Scientist: This site mixes acidic side chains with exposed aromatic rings, so a binder must satisfy charged groups while covering greasy surface. How does a nanobody manage that on this B30.2/SPRY domain-containing protein from Oryzias latipes?

Target: SSEVHLDPETAHPKLMVSPRRDSVAYTDAWQPLPDVPERFDATLNVISLQSFSFGRHYWEIDVTGKTYWELGVTYPSIPRKGASEDCWLGRGPESWCVEFFDGEYTAWHGGVPHQLPFTTAFCRIGVLCSFPAGLVTFVEVDRMTPLFSFCAGTFSDRLHLALCPGHNHDGKNA

Starting nanobody: QVQLVESGGGLVQPGRSLRLSCAASGYTLKFHSTAWYRQAPGKQRELVASIEYRGNINYADSVKGRFTISRDNGKNTVYLQMNSLKPEDTAVYYCNVGENKYWGQGTQVTVSS

A model of the two together, with the target as the first chain:
């Protein structure tokens, strides 16, 4: 599995990226960060420093105790500025994600939701991306249960890991 | 095609209750922010209540404790329960979905003796 390495320059000002850059938590306090072009200014997102355009990549994210999170992959072109719903992970053609909220799992791409048949608040989520196969797969890690797979076809740009921690707590690699 | 159809308005005496409904078609309400706005004659349209997507329920100060917004995902309908109505609640009430993306045609609520 790959280590999570987040880019603090992309993080929304209400997100606290750990010093090791391997976790992120939501805070109610607006941090005094510069508004650089790469920074999400309204959507509560952060993306990985490194991108990839080949190979297979796998991350495990610790979401223990969280009631809201979004995890996925995205092209660099995902909107960084603006609060429109179209700017959220999975709402445009730029990203693929799974969202957990209030016991419901939803897979999103291109603004199209697919509600998943799971209600358990899983603790660790695996994100597998095969660039050559055009696949983005999400698993529950303890039993390696498949949650959802996107068949994206041919990816047109490099991809980053993307996280939205919601109300609380960190994403983390194992 | 997205349609929002409000109903439940009418003429009522002060202190009484009404329940407004907004039935949506062509758009699944649970995946979006939904809200009720109102506009009295000569006034600007104002937010009354909202359900933010994956967020808070909000109320205007003038209606807190009297009005309740709710959503029935099975019927794809958002409601506004309006209790203890006052003459100042008289307005056309509008359903809004997707943060100003789609609007209903409005339903008149008149509170007078």
């Amino acid at each position: 599995s790959s280590e999570v390495h987040l880019d603090p320059e992309t993080a929304h000002p209400k997100l606290m990226v750990s010093p090791r850059r391997d976790s992120v938590a939501y805070t109610d306090a607006w941090q005094p960060l510069p508004d650089v072009p790469e920074r999400f200014d309204a959507t509560l997102n952060v993306i990985s420093l490194q991108s990839f355009s080949f190979g297979r990549h796998y991350w495990e994210i610790d979401v223990t105790g969280k009631t809201y999170w979004e995890l996925g992959v995205t092209y660099p072109s995902i909107p960084r500025k603006g609060a429109s719903e179209d700017c959220w992970l999975g709402r445009g053609p730029e990203s693929w994600c799974v969202e957990f909220f209030d016991g419901e799992y939803t897979a999103w791409h291109g603004g199209v939701p697919h509600q998943l048949p799971f209600t358990t608040a899983f603790c660790r989520i695996g994100v597998l991306c095969s660039f050559p196969a055009g696949l983005v797969t999400f698993v529950e890690v303890d039993r390696m249960t498949p949650l959802f797979s996107f068949c994206a076809g041919t990816f047109s740009d490099r991809l980053h890991l993307a996280l939205c921690p919601g109300h609380n707590h960190d994403g983390k690699n194992a | 095609q997205v349609q929002l159809v409000e109903s439940g308005g009418g003429l009522v005496q002060p202190g009484r209750s009404l329940r407004l409904s907004c039935a949506a078609s062509g758009y699944t309400l649970k995946f979006h922010s939904t809200a009720w706005y109102r506009q009295a004659p000569g006034k600007q349209r104002e937010l009354v209540a909202s359900i933010e997507y994956r967020g808070n329920i909000n109320y205007a100060d003038s209606v807190k404790g009297r009005f309740t917004i709710s959503r029935d995902n099975g019927k794809n309908t958002v409601y506004l329960q309006m209790n203890s109505l006052k003459p100042e609640d008289t307005a056309v009430y509008y359903c809004n979905v997707g943060e100003n993306k789609y609007w209903g045609q409005g339903t008149q609520v008149t509170v007078s003796s």

Colleague: All structures and binding outcomes here come from computational prediction, not measurement. Numbering runs sequentially along each chain, with no antibody scheme. Both chains have an E99, so I specify which.

Scientist: What about F to L at position 31, in the nanobody's CDR1?

Colleague: F31 lies against the target's W108 and P113. Leucine is predicted to weaken binding sharply. No reliable binding mode emerges, which suggests that a branched hydrophobic group cannot replace a flat ring there.

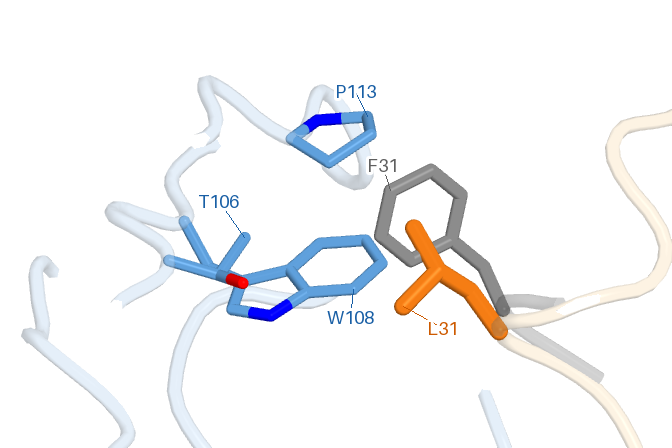
F to L at position 31, overlaid on the parent pose near target T106, W108 and P113, with the old side chain gray, the new one orange and target residues blue. Each close-up shows one of several predicted models, with close polar atoms joined by dashes; a bond that most other predictions lack is treated as absent in the text.

Scientist: And Y to H at position 53 with R to I at position 54, in CDR2?

Colleague: Y53 rests on target W88 and hydrogen-bonds to target E99. R54 forms a salt bridge with that glutamate and lies against target Y68 and F101. This mutant scores below the parent sequence, and its placement is uncertain. Weaker pairing with the glutamate may be responsible, since isoleucine offers it no polar group.

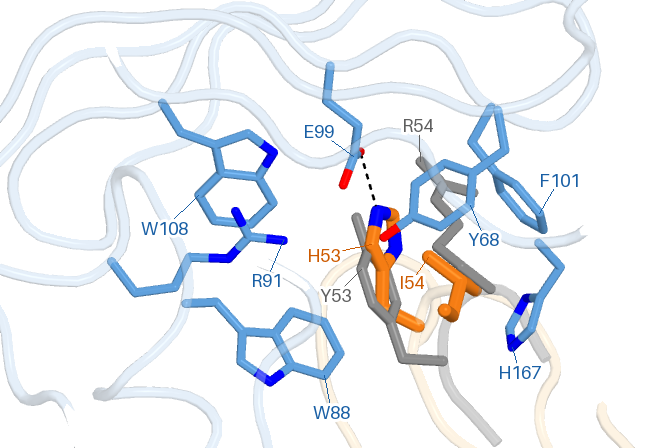
Y to H at position 53 and R to I at position 54, near target Y68, W88, E99 and F101.

Scientist: Suppose K to H at position 30 accompanies F to L at position 31?

Colleague: K30 makes a salt bridge to target E104 and a hydrogen bond to Q115, while F31 covers W108 and P113. Predicted affinity decreases steeply, with no dependable pose. Leucine alone already does that, so the cost of replacing the lysine is unknown.

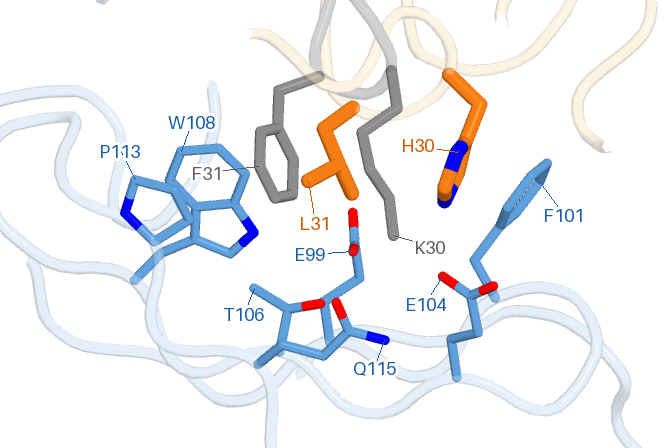
K to H at position 30 and F to L at position 31, near target E104, W108, P113 and Q115.

Scientist: What of Y to R at position 53 with R to H at position 54?

Colleague: The old residues share target E99, with Y53 also on W88 and R54 on Y68 and F101. The pair is predicted to strengthen binding, and this mutant becomes the parent sequence. R53 takes over the salt bridge and lies on W88, despite the target's positive R91 nearby. H54 nestles among target Y68, W88, F101 and H167, hydrogen-bonding to Y68 and E99, with a backbone hydrogen bond to H167. Elsewhere, nanobody E99 gains hydrogen bonds to target S84 and the E85 backbone, while nanobody H32 loses its bond to E85. Keeping the charge pair while fitting a compact polar ring probably helps, though neither substitution is isolated.

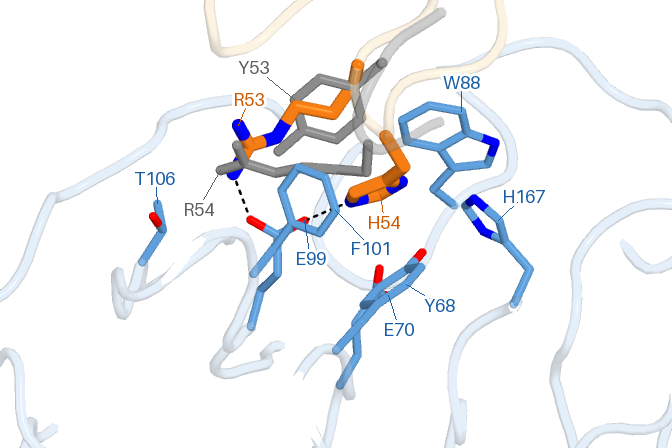
Y to R at position 53 and R to H at position 54, among target Y68, W88, E99, F101 and H167.

Scientist: How about F to A at position 31 with S to V at position 33?

Colleague: In this parent sequence, F31 touches target T106, W108 and P113, and S33 has a backbone hydrogen bond to E85. The substitutions are predicted to destabilize the complex severely. The nanobody finds no convincing position, plausibly because alanine leaves the W108 patch bare, although valine may contribute.

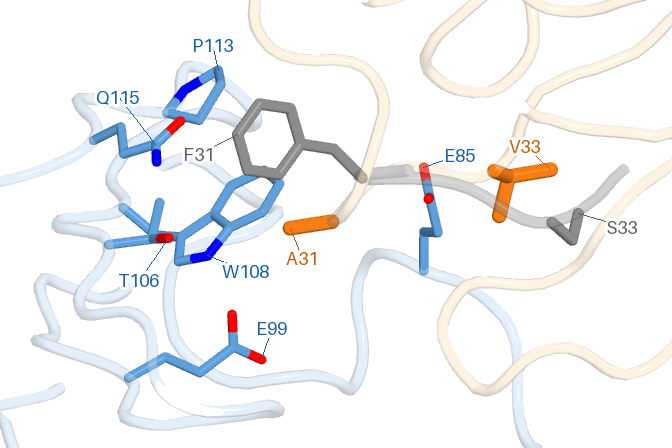
F to A at position 31 and S to V at position 33, near target E85, T106, W108 and P113.

Scientist: What does G to H at position 98 do, in CDR3?

Colleague: The glycine has no lasting contact with the target. Histidine is predicted to boost binding greatly and joins the parent sequence. It settles against target E85 and D86 and hydrogen-bonds to D86. Nanobody H32 regains its bond to E85, though H54 loses some packing on target E99 and nanobody E99 now sits near the like-charged D86. The likely benefit is that an unused position now supplies both surface and a polar partner for the acidic helix.

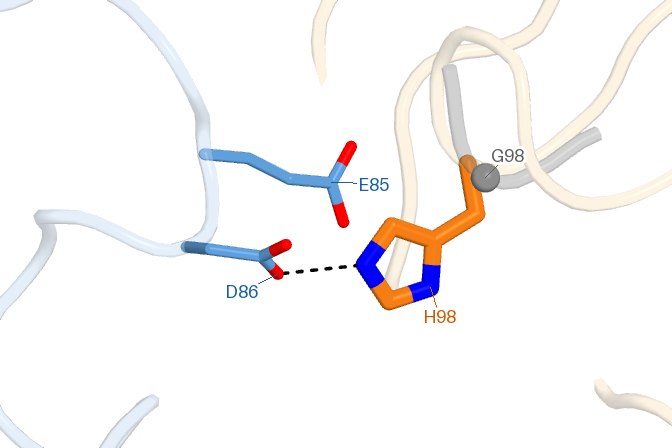
G to H at position 98, beside target E85 and D86.

Scientist: And F to Y at position 31 with S to N at position 33?

Colleague: F31 covers target T106, W108 and P113, and S33 hydrogen-bonds to E85 through both backbone and side chain. Predicted affinity increases, so both substitutions carry forward. Y31 keeps the ring contacts and adds a hydrogen bond to target Q115. N33 retains the backbone bond and trades the side-chain bond for packing on E85 and W88. Either the added hydroxyl or the fuller packing could account for the gain.

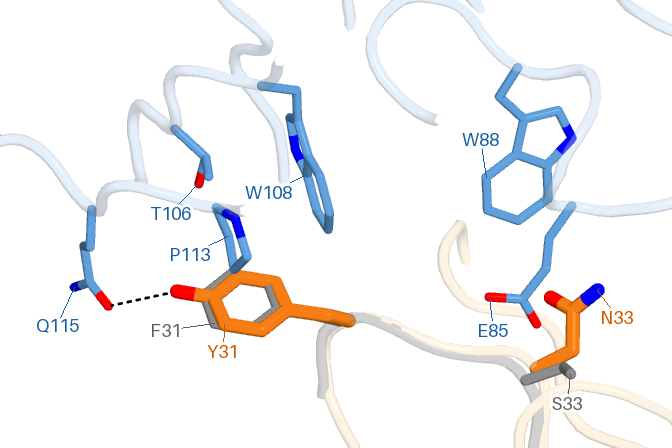
F to Y at position 31 and S to N at position 33, with target E85, W88, W108, P113 and Q115.

Scientist: Consider R to K at position 53 with E to R at position 99.

Colleague: R53 lies on target W88 and pairs with target E99. Nanobody E99, in CDR3, hydrogen-bonds to S84 and the E85 backbone, but sits near the negative charges of E85 and D86. The mutant scores far below the parent sequence and has no trustworthy pose. Arginine looks complementary to that helix, yet the glutamate's hydrogen bonds may matter more than its repulsion. Lysine may also cover W88 less well than a flat guanidinium.

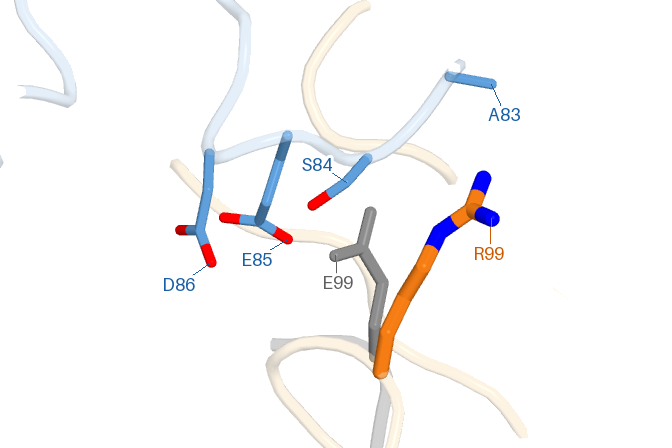
E to R at position 99, overlaid on the parent pose near target S84, E85 and D86.

Scientist: What happens with Y to T at position 31 and N to T at position 56?

Colleague: Y31 covers the W108 patch and bonds to Q115, whereas N56 in CDR2 only grazes target H167. Together they are predicted to diminish binding greatly, leaving the pose unresolved. Losing the ring is the likelier cause, given how little N56 touches.

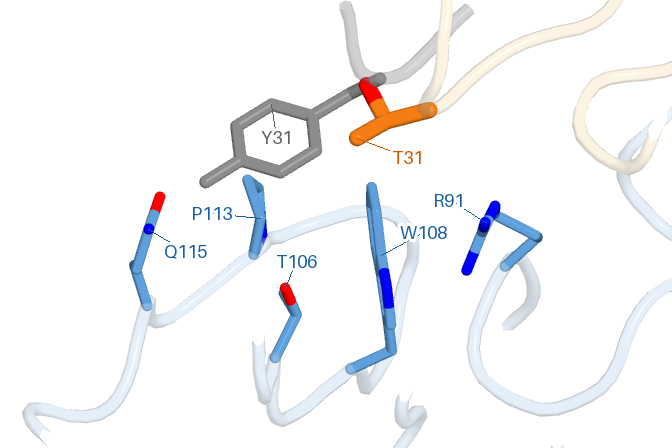
Y to T at position 31, near target T106, W108, P113 and Q115.

Scientist: And Y to H at position 31 with N to R at position 33?

Colleague: Y31 sits on target T106, W108 and P113, and N33 fits against E85 and W88. A large decrease in affinity is predicted, with no settled arrangement. Histidine may be too small and polar for the patch, or arginine too long for the space beside E85.

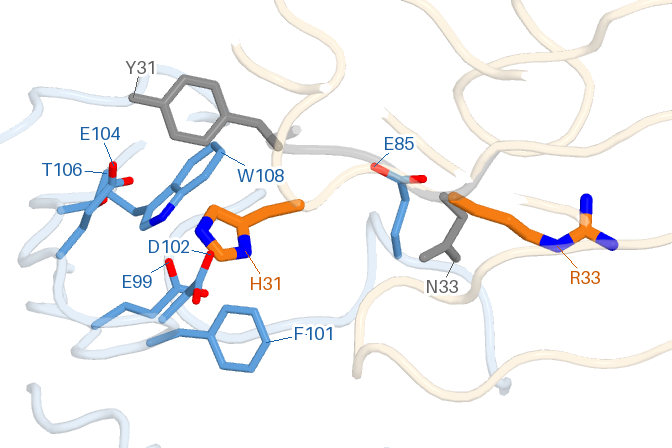
Y to H at position 31 and N to R at position 33, overlaid on the parent pose near target E85, T106 and W108.

Scientist: What about H to W at position 54 with E to Y at position 99?

Colleague: H54 hydrogen-bonds within the target's aromatic pocket, and nanobody E99 holds S84 and the E85 backbone. This pair is predicted to weaken binding substantially. W54 still touches Y68, W88 and F101 and bonds to target E99, but loses the Y68 hydrogen bond and the H167 contacts. Y99 merely brushes E85, and Y31 loses its bond to Q115. The larger rings apparently fail to repay the lost polar contacts.

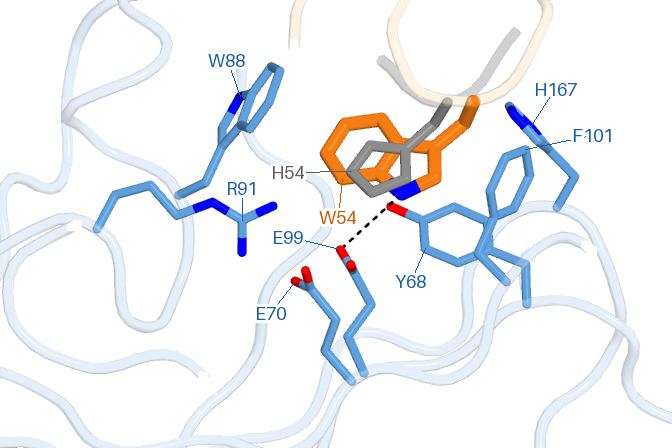
H to W at position 54, among target Y68, W88, E99, F101 and H167.

Scientist: Take N to P at position 33 with R to Y at position 53.

Colleague: N33 has its backbone bond to target E85, and R53 its salt bridge to target E99. Both touch W88. The predicted result is a strongly destabilized complex, without a credible pose. Proline lacks a backbone NH and tyrosine lacks the charge. The starting nanobody docks with Y53, so I suspect proline more, though the neighbors now differ.

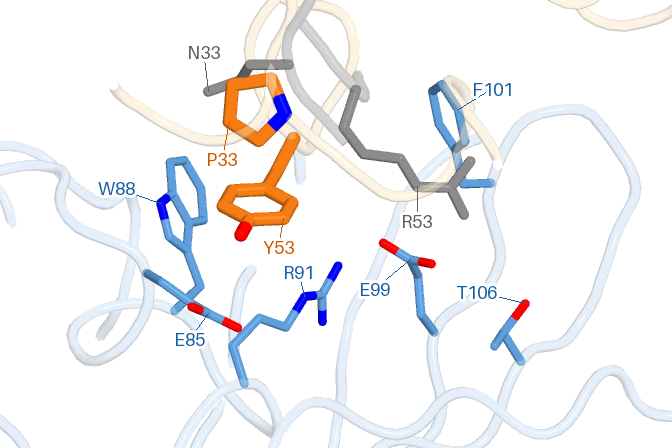
N to P at position 33 and R to Y at position 53, near target E85, W88 and E99.

Scientist: And H to K at position 54 by itself?

Colleague: H54 touches target Y68, W88, F101 and H167 and hydrogen-bonds to target E99. Lysine scores well below the parent sequence, by a large margin. It keeps the hydrogen bonds to Y68 and H167 and gains a salt bridge to E70, but gives up target E99 and the packing on F101 and H167. Nearby contacts shift too: R53 reaches F101, and N33 loses packing on E85. Filling this pocket seems to matter more than adding a charge pair.

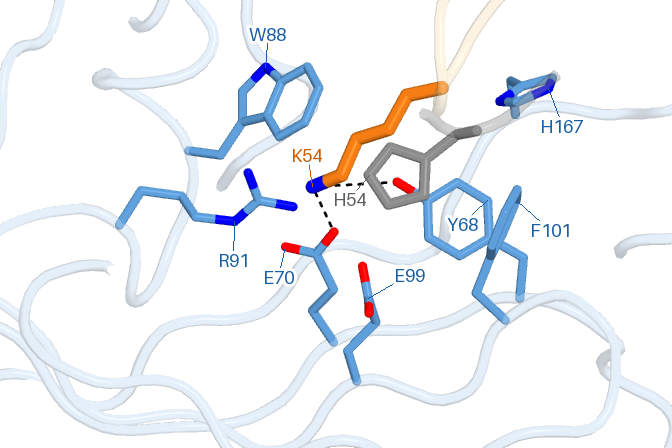
H to K at position 54, with target Y68, E70, W88, E99, F101 and H167.

Scientist: How about N to Y at position 33 with E to Y at position 99?

Colleague: Both old residues pack on target E85 and make hydrogen bonds in that region. Predicted affinity decreases markedly. The nanobody docks differently, with Y33 on E85 and Y99 against target E85, D86, R91 and W108. Neither tyrosine keeps the old hydrogen bonds, and their bulk may force the move.

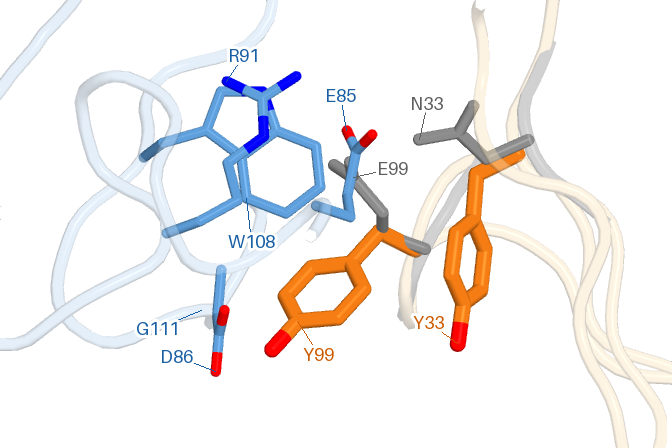
N to Y at position 33 and E to Y at position 99, with the parent overlaid on the new pose near target E85, D86, R91 and W108.

Scientist: What of H to R at position 32 with H to F at position 54?

Colleague: H32, in CDR1, leans on target E85 and hydrogen-bonds to it, while H54 bonds to target Y68 and E99. The mutant is predicted to diminish binding heavily, and no clear pose forms. Phenylalanine cannot make those side-chain hydrogen bonds and arginine may crowd E85, but their effects cannot be separated.

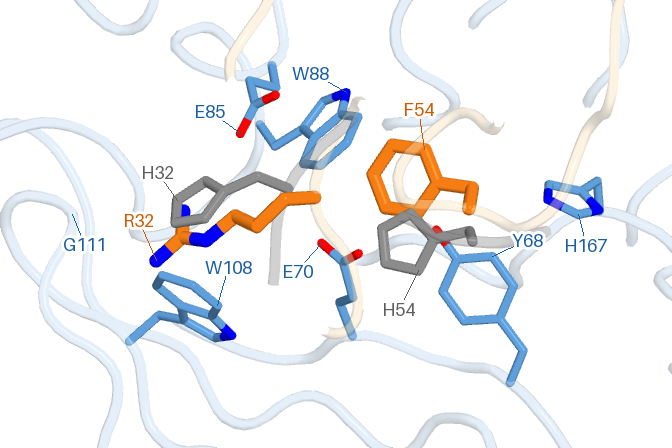
H to R at position 32 and H to F at position 54, overlaid on the parent pose near target Y68, E85, W88 and H167.

Scientist: Which sequence comes out best overall?

Colleague: The one carrying Y31, N33, R53, H54 and H98. It scores far above the starting nanobody, with a confidently predicted interface.

Final nanobody: QVQLVESGGGLVQPGRSLRLSCAASGYTLKYHNTAWYRQAPGKQRELVASIERHGNINYADSVKGRFTISRDNGKNTVYLQMNSLKPEDTAVYYCNVHENKYWGQGTQVTVSS

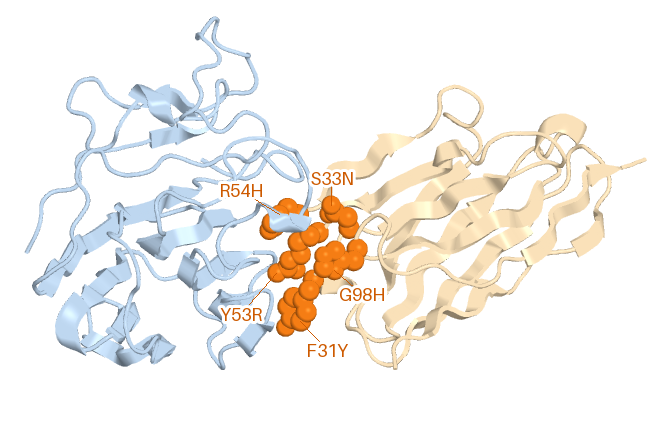
The final complex, with the target pale blue, the nanobody pale orange and side chains that differ from the start as orange spheres.

Scientist: So what does this target want from a binder?

Colleague: The predictions favor tyrosine or phenylalanine at nanobody position 31, over target W108 and P113, with K30 alongside pairing with E104. They favor arginine at 53 for target E99, together with histidine at 54 for the aromatic pocket. Around the acidic E85 and D86 helix, they favor modest polar side chains: histidine at 32 and 98, asparagine or serine at 33, and glutamate at 99 despite its charge. They argue against shrinking the ring at 31 or putting lysine at 54. Less certainly, since those substitutions come in pairs, they disfavor bulky rings at 33, 54 and 99, proline at 33, and arginine placed near the helix simply because it is acidic.